# Side-chain replacements in a minibinder against a bacterial HIT domain-containing protein

Target, a bacterial HIT domain-containing protein: MSDCVFCKIRDGQIPALKVYEDARTLCFMDINPLNSGHCLVVTKNHAATLFESDDEDLKAAIVTAKRVANALRSAVKPDGLNMLQANGAAAFQSVPHFHLHLIPRWTNDGKGFDWKTVAGDRGQIMKVSEKLGRVLAGGTA

Starting binder: SEREELKELLLREFDRLADELGIEKNDNFYDVMEIFAEAIVDAQGLDPEKALKQLASAIEWYKDNPDYPRQ

Backbone model:
Amino acid sequence: MSDCVFCKIRDGQIPALKVYEDARTLCFMDINPLNSGHCLVVTKNHAATLFESDDEDLKAAIVTAKRVANALRSAVKPDGLNMLQANGAAAFQSVPHFHLHLIPRWTNDGKGFDWKTVAGDRGQIMKVSEKLGRVLAGGTA
Amino acid sequence: SEREELKELLLREFDRLADELGIEKNDNFYDVMEIFAEAIVDAQGLDPEKALKQLASAIEWYKDNPDYPRQ
């Protein structure tokens, strides 16, 4: 993708602080980090979201994320770690190229993840569960 | 050191090219160019010709994307 910033980073057109690379994946530092050590695991093949991504690229991405996450634990010694992936504007995806955020976290770091939940409607939960099951078994949405 | 000298050369060249290209030299510009210079030195080692070539490509792209890394 000639206009994709992550494709340009992959191809060396935009410099990035790369920390890992293999045949299917690339990891580099996020330069607008949420916390110290925030980095991005990117598939080398361009796909905008999870839905267009090749399964083998997805498998490689999660394995690279585990490798880099372990390195982050040693390097910056966080109390915890978020792995986040977004699909579409409603989920706040800013770059339409599949990537996993790895975000080191510390107790009381002030970085909110405070999505509010609501009491579930049992009837609606059961209806969605049944519909999802039919779709996964080969039904229609 | 040679590494620091190359980085300083790249930063001066970013500054010069920003003037030529009409790029606003705000805080974001300098923050990004610092990171770009560091990344270029890591990638190209101590080869100034390759480093300057990557620099030219990077700042041409930045001109059209001055809000990078956010679009």

All structures and changes in binding described here are computed, not measured.

## 1. D31Y

D31Y gives a better predicted binder. Asp31, on binder helix 2, makes no consistent contact with the target. Tyrosine rests against the target's Ile31 and hydrogen-bonds to its backbone, probably because the ring supplies both reach and nonpolar surface. The mutant becomes the incumbent, the best design so far and the basis for subsequent replacements.

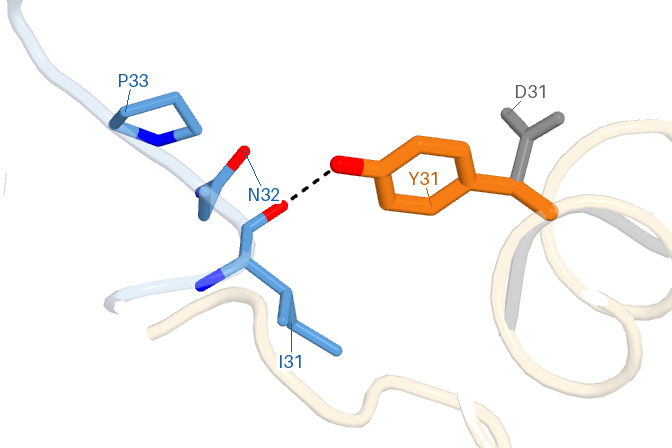
D31Y beside target Ile31, Asn32 and Pro33, with the old side chain gray, the new one orange and target residues blue. The close-ups each come from a single predicted structure, whose polar contacts are dashed; the discussion ignores those that don't recur across predictions.

## 2. S57T+W61T

S57T+W61T is a large predicted regression from the incumbent. On binder helix 3, Ser57 only grazes target Gln13, whereas Trp61 covers target Val5, Lys8 and Ile14. The mutant cannot be placed reliably on the target. Loss of the broad indole ring is a plausible cause, although the pair does not isolate it.

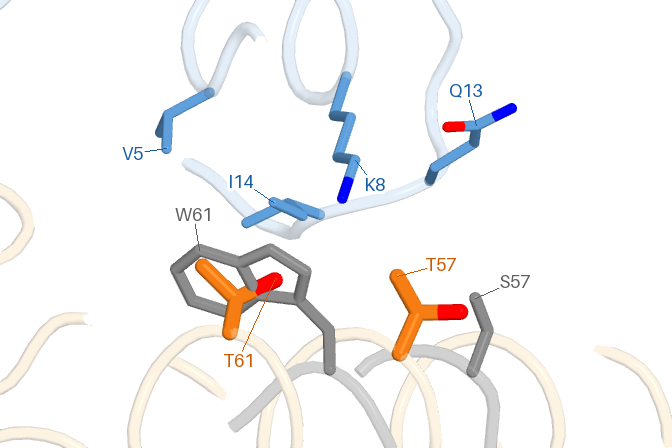
S57T+W61T with target Val5, Lys8, Gln13 and Ile14.

## 3. F36I+W61Y

F36I+W61Y is expected to weaken binding greatly. The binder's Phe36, on helix 2, lies against target Ile14 and Pro15, sharing Ile14 with binder Trp61. No dependable model of the mutant complex emerges. Shrinking both side chains may leave this nonpolar patch poorly covered, but their separate effects are unresolved.

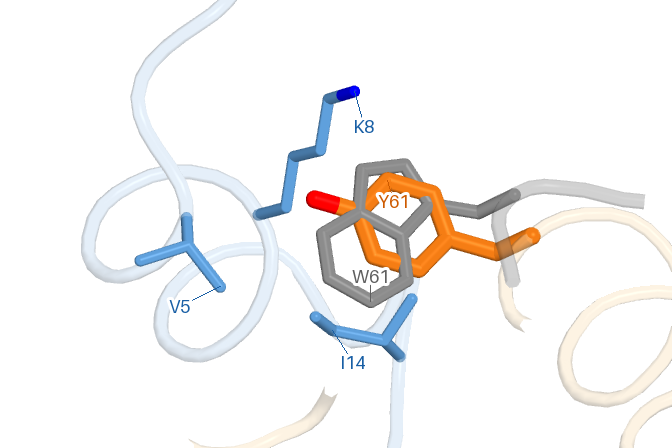
W61Y near target Val5, Lys8 and Ile14.

## 4. I40R+R70M

With I40R+R70M, predicted affinity worsens sharply. Ile40 on binder helix 2 contacts target Pro15, and Arg70 in the binder's C-terminal loop brushes target Asn32. The mutant's binding mode is uncertain. A charge beside the nonpolar proline ring could be costly, though R70M may also contribute.

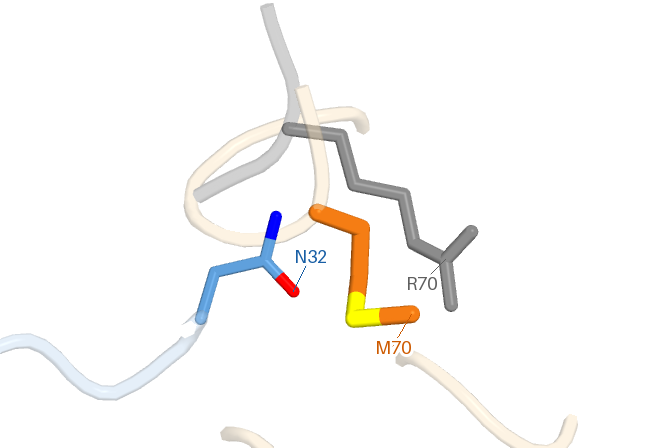
R70M near target Asn32, with the mutant superimposed on the earlier design's pose.

## 5. W61F

W61F produces essentially no change in predicted binding. Phenylalanine keeps the contacts with target Lys8 and Ile14 but not Val5. Binder Ser57 gains a hydrogen bond to the target's Gln13 backbone, while binder Tyr68 and Pro69 lose contact with target Ile31 and Asn32, respectively. A smaller hydrophobic ring appears adequate here, but the incumbent retains Trp61.

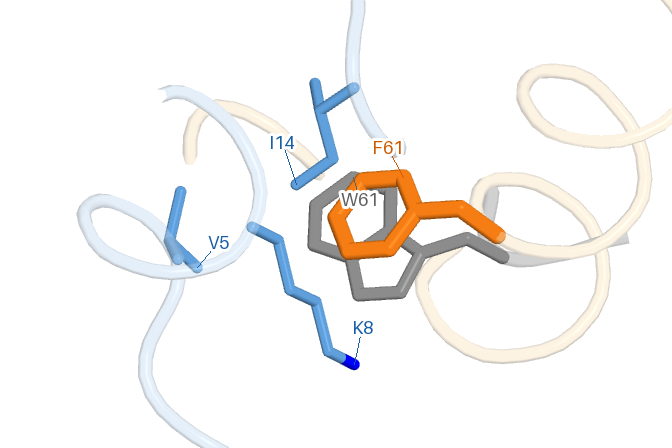
W61F with target Val5, Lys8 and Ile14.

## 6. F36L+P69I

F36L+P69I falls far behind the incumbent in modelled binding. The pair removes the aromatic ring facing target Ile14 and Pro15, together with the loop proline that sits against target Ile31 and Asn32. Aliphatic substitutes may fit these surfaces poorly, but the mutant complex is too uncertain to show how.

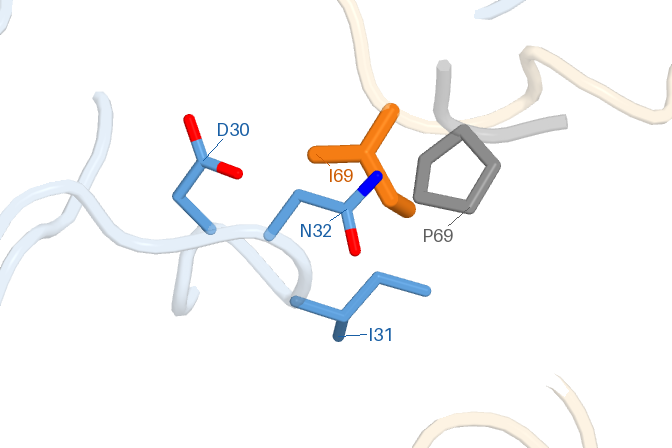
P69I beside target Asp30, Ile31 and Asn32.

## 7. A39S+A58L

The computed effect of A39S+A58L is to weaken binding severely. Ala39 on binder helix 2 fits against target Pro15, Ala16 and Leu17, and Ala58 on helix 3 meets the same proline. No reliable bound arrangement is found. Added polarity at one site, added bulk at the other, or both may disturb a close nonpolar fit.

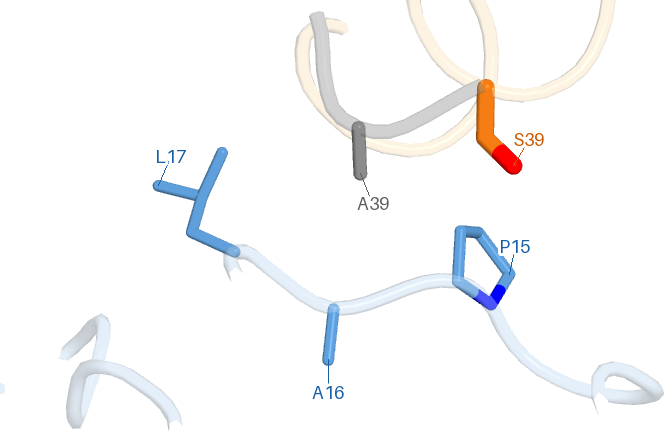
A39S with target Pro15, Ala16 and Leu17.

## 8. D42Q+R70P

With D42Q+R70P, predicted affinity improves. Binder Asp42, on helix 2, and Arg70 make only marginal contact with target Leu17 and Asn32, respectively. The longer Gln42 hydrogen-bonds to the backbone of target Lys18, and the Pro70 backbone bonds to target Asn32, perhaps because proline restrains the loop. Neither replacement can be credited alone, and both join D31Y in the new incumbent.

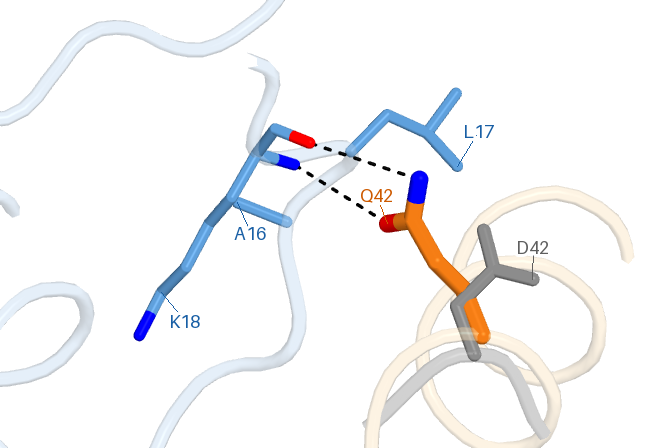
D42Q near target Ala16, Leu17 and Lys18.

## 9. W61T

W61T yields a worse predicted binder. In this incumbent, Trp61 lies against target Lys8 and Ile14. Threonine loses the former, keeps the latter, and both touches target Gln13 and hydrogen-bonds to its backbone. The binder's loop gains contacts with target Val5, Ser94 and Val95, while its Pro69 leaves target Asn32. The new interactions apparently do not make up for a large hydrophobic ring.

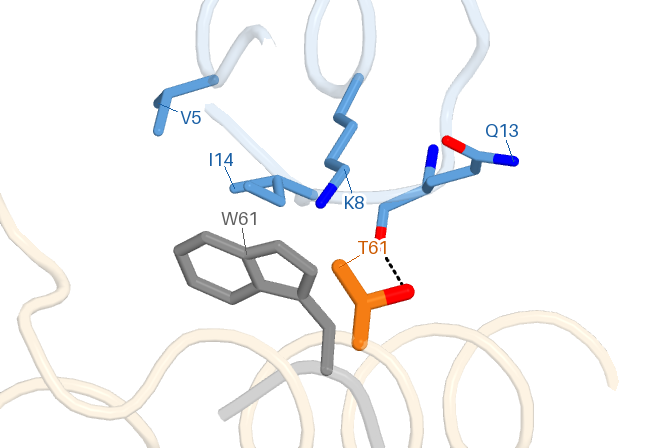
W61T among target Val5, Lys8, Gln13 and Ile14.

## 10. Q42H+W61H

Q42H+W61H marks a steep predicted regression from the incumbent. Binder His42 loses the bond to target Lys18 and finds no stable partner, while His61 touches target Val5 and Ile14 but not Lys8. Although the loop gains some contacts, binder Glu38 leaves target Leu17, Tyr68 leaves target Ile31, and Pro70 loses its bond to target Asn32. Either histidine could be responsible.

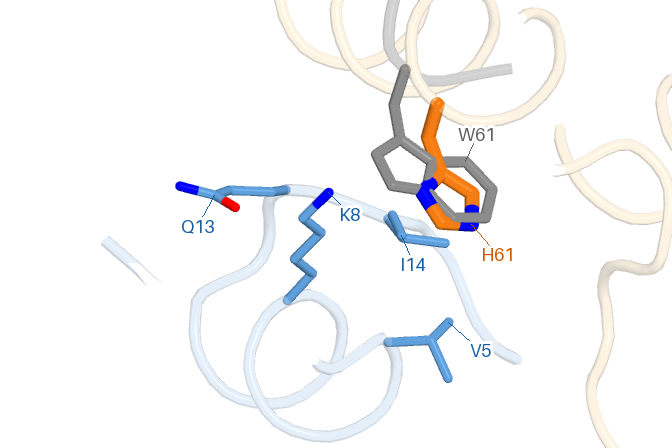
W61H with target Val5, Lys8, Gln13 and Ile14.

## 11. P69H

P69H is predicted to weaken binding greatly. Histidine stays against target Asn32 and hydrogen-bonds to it, but gives up proline's contact with target Ile31. Binder Pro70 takes over that contact and loses its own backbone bond to target Asn32. This suggests that Pro69 sets a loop shape worth more than the new side-chain bond.

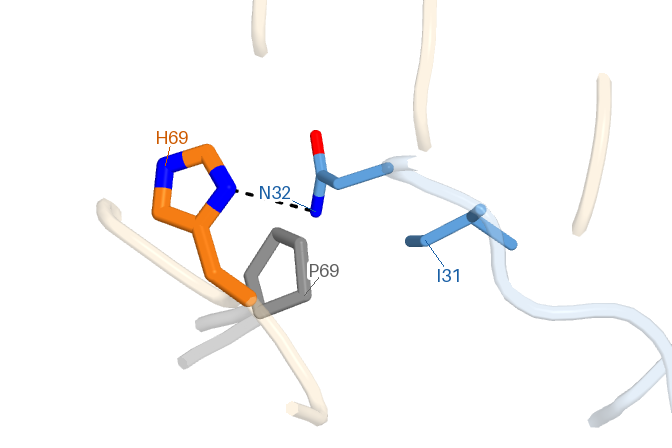
P69H beside target Ile31 and Asn32.

## 12. Y31M

With Y31M, computed affinity worsens. Methionine still touches target Ile31 but, lacking a hydroxyl, loses the hydrogen bond to its backbone. Bonds from binder Gln54 to target Gly12 and from binder Pro70 to target Asn32 also disappear. Nonpolar contact thus seems to be only part of tyrosine's contribution.

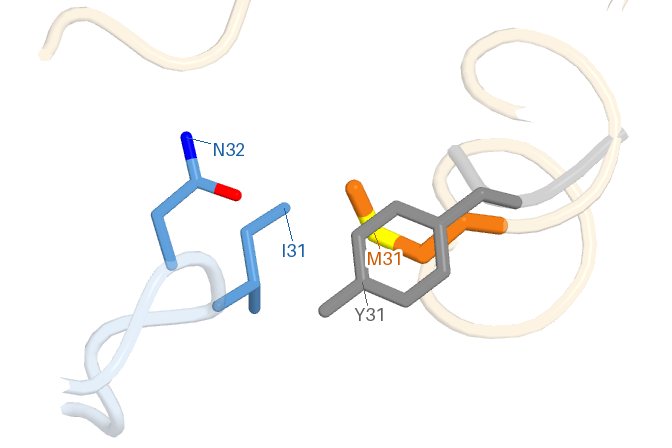
Y31M near target Ile31 and Asn32.

## 13. G45E+A58S

G45E+A58S makes a poorer binder in the prediction. Position 45, in a binder loop, has no persistent target contact as either glycine or glutamate. Ser58 remains against target Pro15, as alanine does, and binder Pro70 gains contact with target Val95. These contacts do not explain the decline.

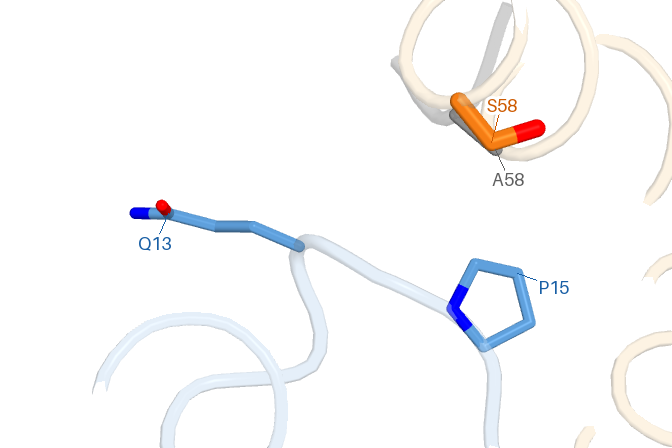
A58S with target Gln13 and Pro15.

## 14. P69F

P69F is a major step down from the incumbent in modelled binding. Phenylalanine preserves the contacts with target Ile31 and Asn32, yet binder Tyr68 trades target Ile31 for Val95, and the Pro70 backbone loses its bond to target Asn32. As with histidine, a larger residue without proline's backbone constraint probably distorts the loop.

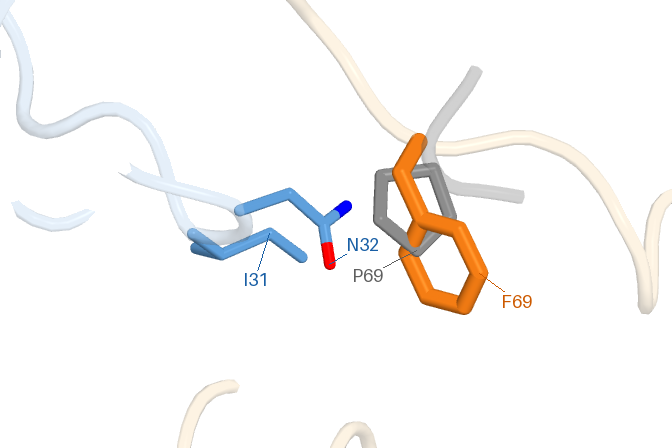
P69F beside target Ile31 and Asn32.

## 15. F36I

The expected effect of F36I is to weaken binding severely. Phenylalanine spans target Ile14 and Pro15, whereas isoleucine reaches only Pro15. Hydrophobicity alone appears insufficient without the reach and flat face of a ring, which could also account for the results of mutants 3 and 6.

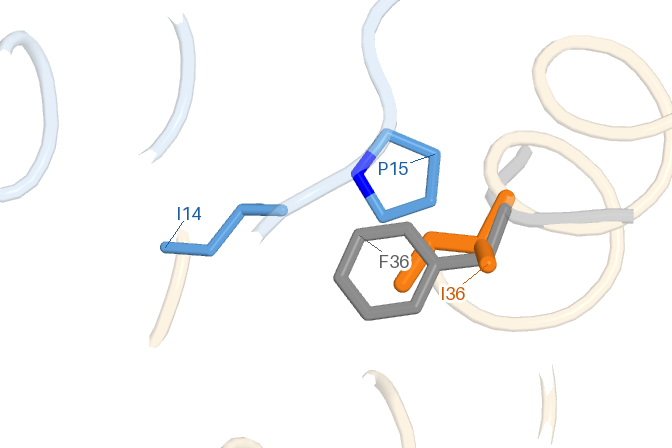
F36I with target Ile14 and Pro15.

## 16. A58S

With A58S alone, predicted affinity declines. Alanine and serine both touch target Pro15, so the contacts offer no explanation. One possibility is the cost of shielding a hydroxyl from water against a nonpolar ring. The decline in mutant 13 therefore need not involve G45E.

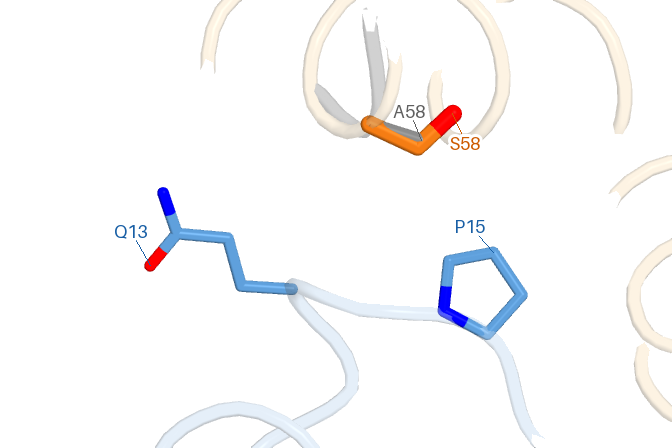
A58S near target Gln13 and Pro15.

## 17. F36W+Q42R

F36W+Q42R gives a better predicted binder. Trp36 keeps phenylalanine's contacts with target Ile14 and Pro15 and adds a hydrogen bond to the Pro15 backbone, presumably through its indole NH. Binder Arg42 exchanges glutamine's bond to target Lys18 for contact with target Leu17, which may suit its long aliphatic stem. The contributions are not separated, and both replacements are kept.

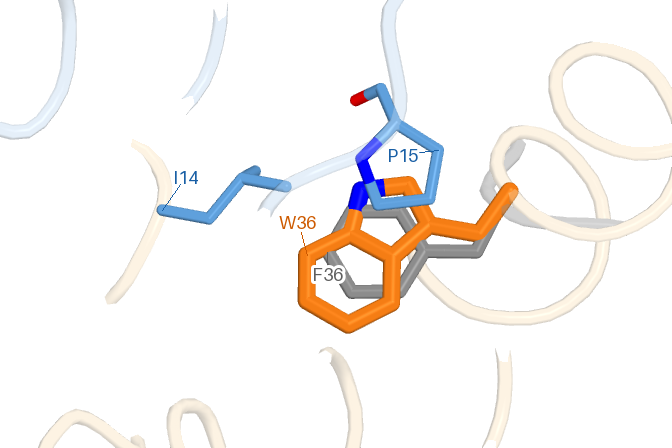
F36W beside target Ile14 and Pro15.

## Final design

Mutant 17 is the best overall. It differs from the start by D31Y+F36W+D42R+R70P, is predicted to bind far better, and has a confidently modelled interface.

Final sequence: SEREELKELLLREFDRLADELGIEKNDNFYYVMEIWAEAIVRAQGLDPEKALKQLASAIEWYKDNPDYPPQ

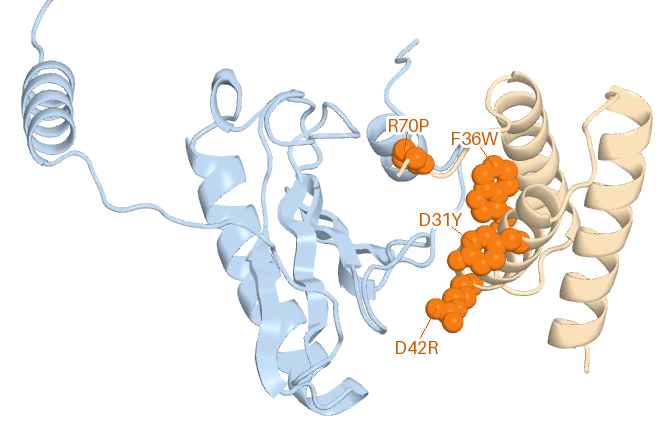
The final complex, with the target pale blue, the binder pale orange and side chains that differ from the start as orange spheres.

## What the predictions favor

The predictions favor nonpolar coverage of the target's Ile14–Leu17 loop segment, with large hydrophobic rings at binder positions 36 and 61. Phenylalanine or tryptophan serves at either. Binder Ala39, Ile40 and Ala58 surround target Pro15, while binder Ile35, Glu38 and Arg42 meet target Leu17.

Around target Ile31 and Asn32, they favor tyrosine at binder position 31, combining ring contact with a hydrogen bond, and proline at 69, which probably shapes the terminal loop. Binder Gln54 and Gln71 add bonds to the target backbone at Gly12 and Ser94. Trp36, Arg42 and Pro70 belong to the best binder, but their support comes only from paired replacements.

The replacements to avoid, as judged by predicted binding, are small branched residues at binder positions 36 and 61, methionine at 31, serine at 58, and bulky aromatic substitutes for Pro69, even those that make a hydrogen bond of their own.